The target was triosephosphate isomerase from Limosilactobacillus: MVIRMLKSTMPALQAFRPLPLRIDTVRGTTAIADYAWIECRSEGGRLANRNVKRALAAQRPLLVCLDEGEQRLAPLDFAATIITQLAGALHGVNSADLGHVTVAYWPQWSQVCWLPDDAQRIRVAHRQIRDILASLYDRELARRVTIVYAGPVLDAERATVMNDINVDGVVQNPFGKQNIENEVRK

The starting design was a minibinder of 64 residues: MEKYVKLTLEFDDGTADIAIFDENGKVKGMFYVKKKDLKRTVKKLLSNPELVRYAIEQHEKRFQ

Predicted complex (target, then binder):
């Protein structure tokens, strides 16, 4: 019979309560609880769009995570990749709902190694992301969207990464080697 | 015609986007069409460089 099987698995899942998302800005650290994390590259446009609309309907804070992949792309390839992810994820999302969206830049290559010009590369990427948002909506709305860098960043490079009007903040170690599993285990 | 790159995006609701980039990845124009008109619109853009230039200029004025 089915009844025993339905009861047996639920208590263990409550041990994995997600921790607040912490974003470091020039004003300090902001914590966001009960958020949706939507990974555009791995989910694809259709699923990402559905999950964005679900999060908005549920009035949950949401992060739309952009990822150009394992390689540092040339500007044209970057722009094509990012507009595909943004236009896909935000298709049919009206201007009023855009205020509830945080965009997170989290390229796969940032998790491998840090190269000398990566702080500048991140700042350039943020400028392109905001330009793409302005093209999809308008400049006023794009200026108001929070765009954060969500990848690893050396402490010495944090100020350099944030030294651009288009970098609104950095995400504090969301998936670093000491993060999710350590936080859950504590 | 200057060197522009075209990207098309099709959606389930029967709409499509045409994005125009320059060589540096800067968005120079966005065109919103119905999917049924996409092929014809792209063909018109490819065959008429002056129309593309004019449309880009109108788009840029709107966002300045």

The site was largely helical. The binder's first strand ran along a target helix, placing Val5, Leu7, Leu9 and Phe11 against the target's Leu76, Ala80, Thr84 and Ala87, respectively, and the following loop reached target Arg46 and His91. The second and third strands met target Ile83, while the third strand and second helix lay beside the target stretch from Ser135 to Arg139. All structures and binding effects described here were computed rather than measured.

The first step was Leu9Ala, and this variant was predicted to engage the target far less strongly than the starting design did. In the binder's first strand, Leu9 had rested on target Thr84; with alanine there, no reliable binding pose emerged. A methyl group was probably too small to fill the space between strand and helix. The starting sequence remained the working design, the one on which the next edit was made.

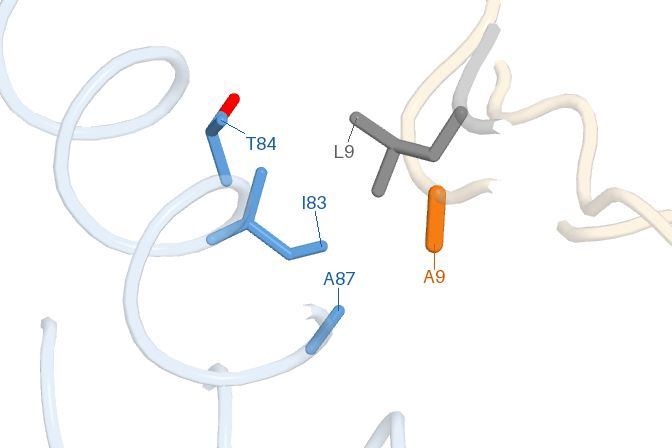
Leu9Ala is overlaid on the earlier pose near target Ile83, Thr84 and Ala87, with the old side chain gray, the new one orange and target residues blue. These views use one predicted model apiece and draw its polar contacts as dashes; the description keeps to bonds found in a majority of the models.

Val5Phe, on the same strand, amounted to a gain in predicted binding. Both side chains lay against target Leu76, so the partner was unchanged, but the broad aromatic ring plausibly covered that leucine better than the short valine had. Phe5 entered the working design.

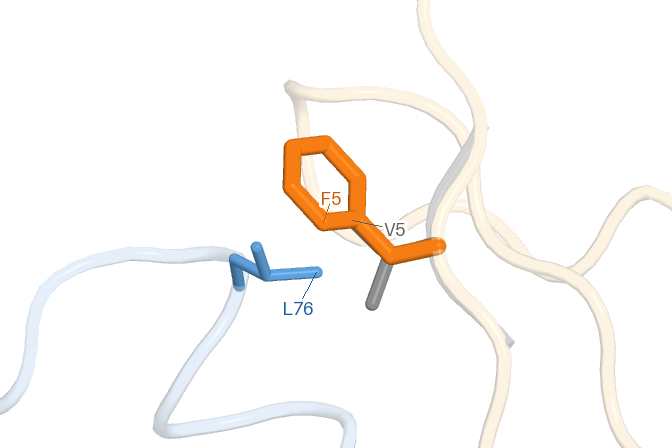
The binder's Val5Phe edit is shown beside target Leu76.

With Asp12Met+Glu23Met, the modelled binder held the target far less firmly. Both edits fell in loops: Asp12 had formed a salt bridge with target Arg46, whereas Glu23 had only grazed target Leu76. The variant could not be placed with confidence. Loss of the charge pair was the more obvious explanation, although the edits were not tested separately. Neither was kept.

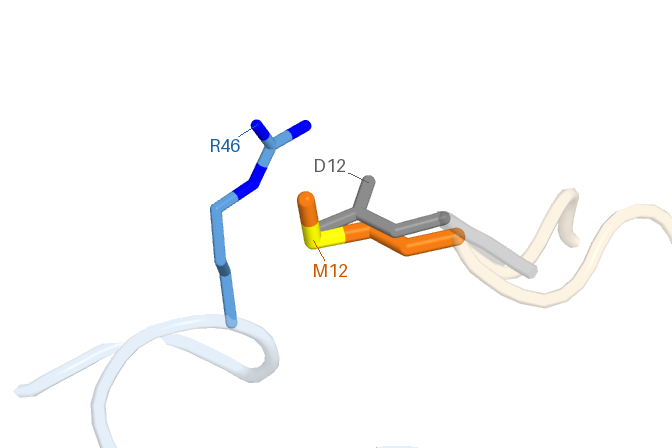
Asp12Met is superimposed on the earlier pose next to target Arg46.

The computed consequence of Phe63Leu was stronger binding. In the binder's second helix, leucine kept the packing against target Ala134 and added a backbone hydrogen bond to target Arg139. Phenylalanine had made that bond in the starting design, so the benefit may have reflected how the helix settled more than any chemistry peculiar to leucine. Leu63 was carried forward.

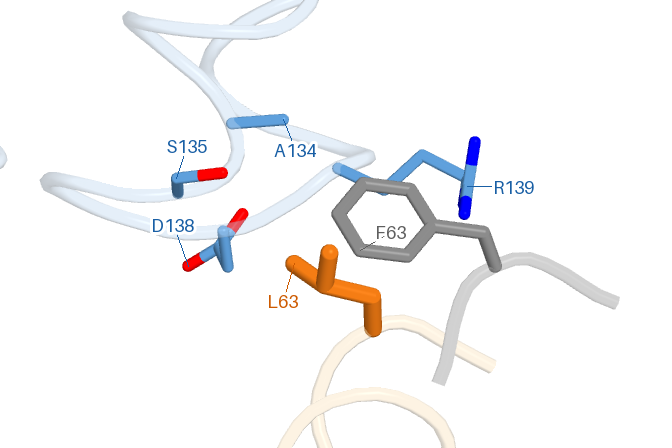
Phe63Leu appears with target Ala134, Ser135, Asp138 and Arg139.

Glu10Trp in the binder was expected to lower affinity sharply. Glu10, in the first strand, had made no lasting contact with the target, yet the variant had no convincing bound arrangement. The contacts did not explain this loss, and glutamate stayed.

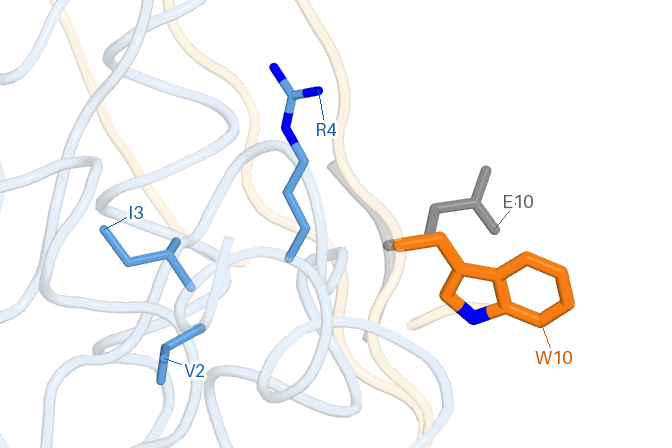
Glu10Trp is drawn with target Val2, Ile3 and Arg4.

The Phe11Gln variant was predicted to engage the target much less strongly than the working design did. Near the end of the first strand, Phe11 had leaned on target Ala87 and His91; after the edit, the binder's position was uncertain. A flexible, polar amide was presumably a poor substitute for a flat ring against these residues. Phe11 was retained.

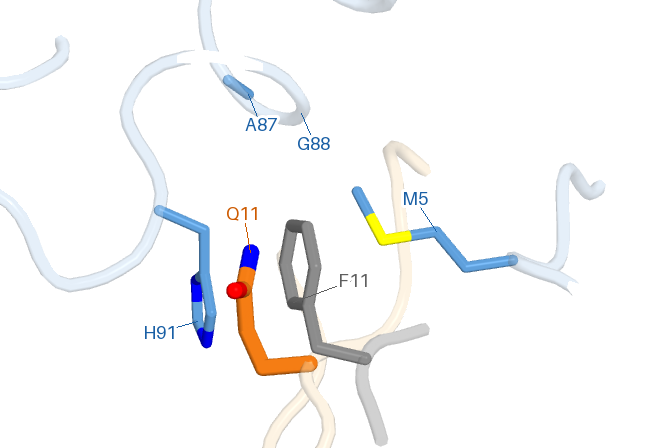
Phe11Gln is laid onto the earlier pose among target Met5, Ala87, Gly88 and His91.

The next step, Leu7His+Leu9Val, counted as a gain for modelled binding. Leu7 had simply rested against target Ala80, while histidine kept that contact and formed hydrogen bonds to the Ala80 backbone and to target Thr84. Further along the strand, Val9 touched target Ile83 and Ala87 as well as Thr84. Elsewhere, binder Met30 reached target Leu136, and binder Leu63 shifted its packing from target Ala134 to Arg139. Histidine could pair with polar groups on the helix, and valine generally suits a strand, but the gain could be assigned only to the pair. Both joined the working design.

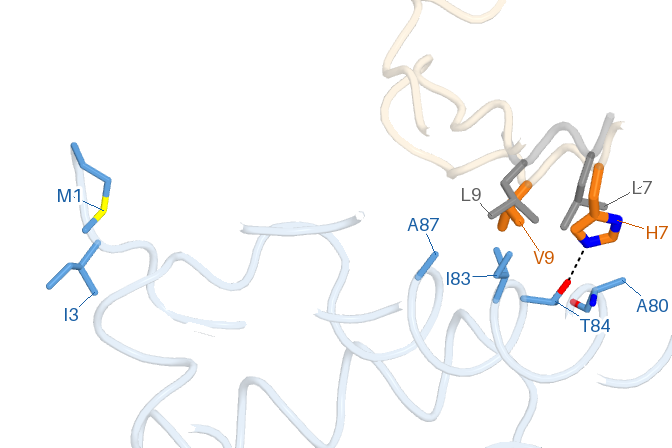
Leu7His+Leu9Val is shown with target Met1, Ile3, Ala80, Ile83, Thr84 and Ala87.

With His7Ala, the binder was predicted to hold the target less firmly. Alanine still touched target Ala80, but the hydrogen bonds to that residue and to Thr84 disappeared. A new contact between binder Val27 and target Ile132 did not make up the difference. This suggested that the polar histidine ring contributed in its own right, and His7 stayed.

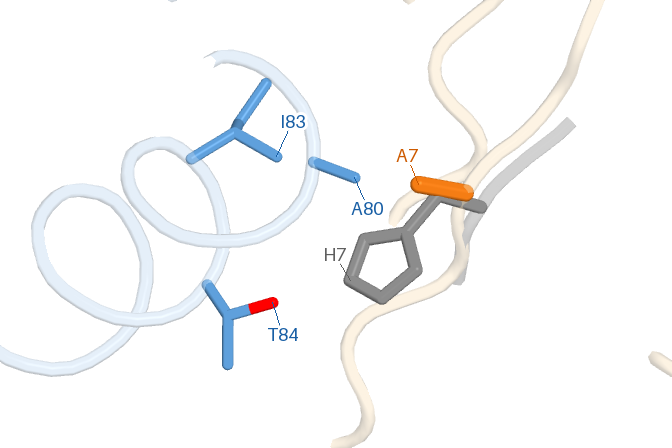
His7Ala is seen against target Ala80, Ile83 and Thr84.

Met30Ile resulted in roughly unchanged computed binding. From the third strand, methionine had spanned target Ile83, Ser135 and Leu136. The shorter, branched isoleucine kept Ser135 and Leu136 but lost Ile83, while binder Val27 picked up target Ile132. These changes may have offset each other, and the working design kept Met30.

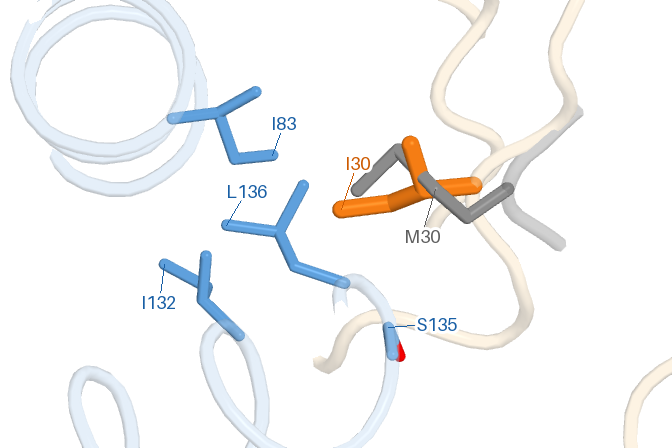
Met30Ile is pictured with target Ile83, Ile132, Ser135 and Leu136.

Asp13Gly was expected to reduce affinity greatly. In the loop after the first strand, Asp13 had lain against target His91 and formed a hydrogen bond with it. The glycine variant yielded no trustworthy pose. Removing the carboxylate took away a partner for the histidine and may also have loosened the loop, and the edit was set aside.

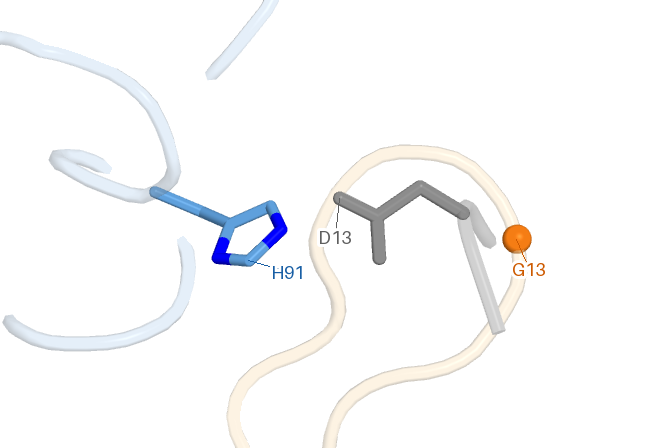
Asp13Gly is overlaid on the earlier pose beside target His91.

The Phe5Leu+Asp22Phe variant engaged the target far less strongly, by prediction, than the working design did. Phe5 had covered target Leu76, which Asp22 in the second strand had only brushed. No dependable complex emerged, leaving it unclear whether the smaller residue at position 5, the bulky one at position 22 or their combination was responsible. Both edits were dropped.

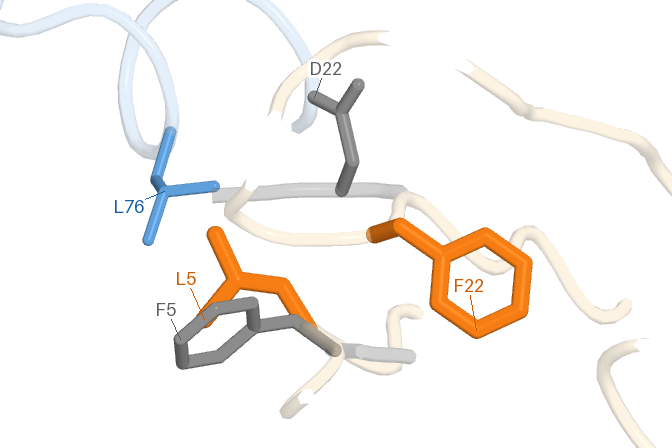
Phe5Leu+Asp22Phe is superimposed on the earlier pose around target Leu76.

Phe11Gln, now made in the design carrying His7 and Val9, was a loss for predicted binding. This time the loss was less severe and a pose was available: glutamine still met target His91, but replaced the ring's packing on target Ala87 with a hydrogen bond to its backbone. That bond apparently did not repay the lost nonpolar contact, perhaps because an amide must give up bonds to water on entering an interface. Phe11 again remained.

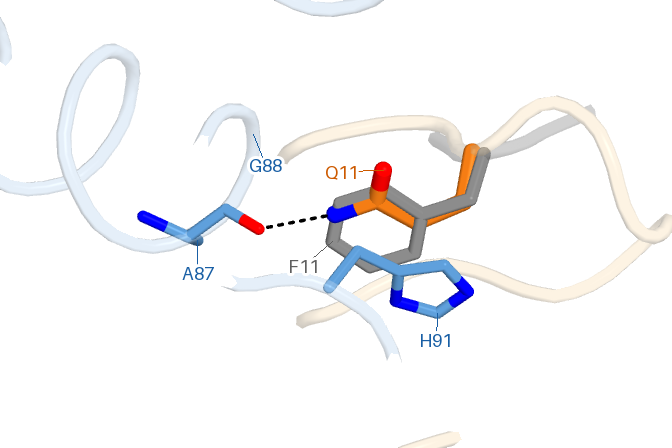
Phe11Gln is shown with target Ala87, Gly88 and His91.

With Phe5Leu alone, the modelled binder held the target less firmly. Leucine still reached target Leu76, just as valine had at the start. Both aliphatic residues had thus fared worse than phenylalanine against the same partner, which pointed to the size or flat face of the ring as the useful feature. The working design kept Phe5.

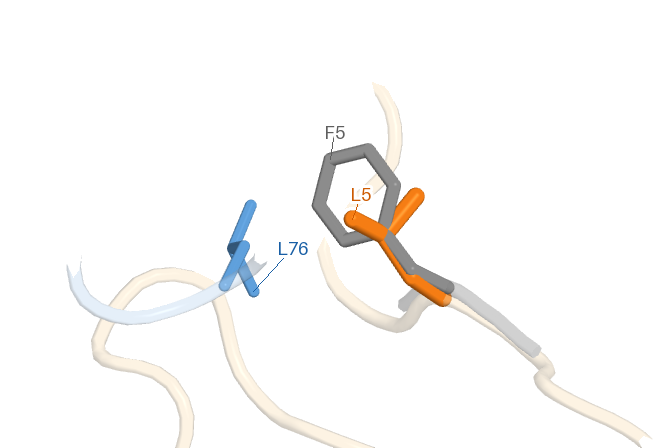
Phe5Leu appears next to target Leu76.

The predicted consequence of Phe21Leu was strengthened binding. On the second strand, leucine preserved the contacts with target Leu76, Ala79 and Ile83, although the one with Ala80 dropped out in this comparison, as did the packing of binder Leu63 on target Arg139. These losses did not explain the gain; a smaller hydrophobic side chain may simply have fitted the helix more comfortably. Leu21 was adopted.

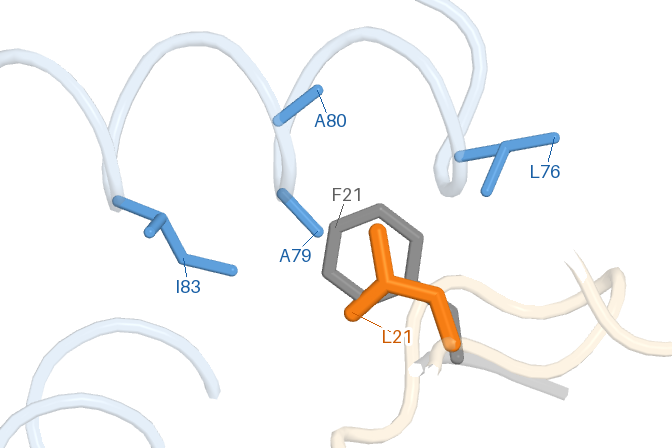
Phe21Leu is drawn among target Leu76, Ala79, Ala80 and Ile83.

Asp17Leu in the binder was expected to raise affinity. Asp17, also on the second strand, had skimmed target Ala87 and Leu136, and leucine made similarly light contact with these and with Ile83. Binder Met30 gained packing on target Ile83, a contact also seen in some earlier models, while binder Tyr32 lost its packing on target His91. With so little direct contact, the benefit may have come from removing a charge beside a nonpolar patch. Leu17 was kept.

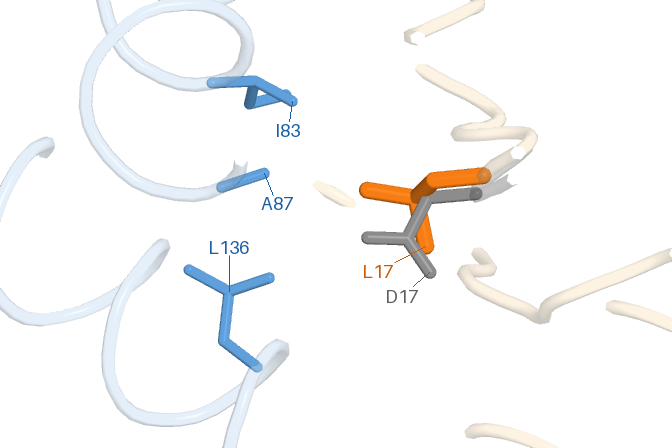
Asp17Leu is shown near target Ile83, Ala87 and Leu136.

The best design of the series carried Val5Phe+Leu7His+Leu9Val+Asp17Leu+Phe21Leu+Phe63Leu. It was predicted to bind far better than the starting design, through a confidently modelled interface.

Its sequence was: MEKYFKHTVEFDDGTALIAILDENGKVKGMFYVKKKDLKRTVKKLLSNPELVRYAIEQHEKRLQ

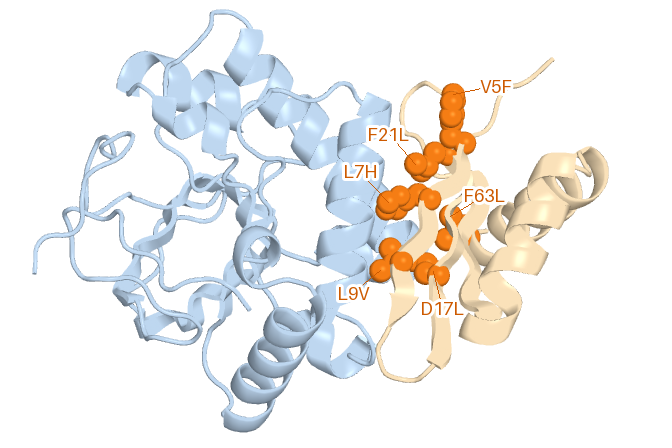
The whole final complex is shown with the target pale blue, the binder pale orange and the side chains that differ from the start as orange spheres.

The predictions favored a binder whose first strand matched the changing chemistry of the target helix. That meant an aromatic ring at position 5 over target Leu76, histidine at 7 bonding to target Ala80 and Thr84, an accompanying valine at 9 against target Ile83 and Thr84, and another ring at 11 against target Ala87 and His91. In the loop beyond, they favored keeping the aspartates at 12 and 13 as partners for target Arg46 and His91, though the case for Asp12 rested on a paired edit.

Around that strand, the predictions preferred medium-sized hydrophobic residues: leucine over phenylalanine at binder positions 21 and 63, leucine over aspartate at 17, and either methionine or isoleucine at 30, facing target Ser135 and Leu136. They argued against trimming positions 7 or 9 to alanine, giving up the rings at 5 or 11, placing glycine at 13, and putting tryptophan at 10, even though the glutamate there had no steady partner on the target.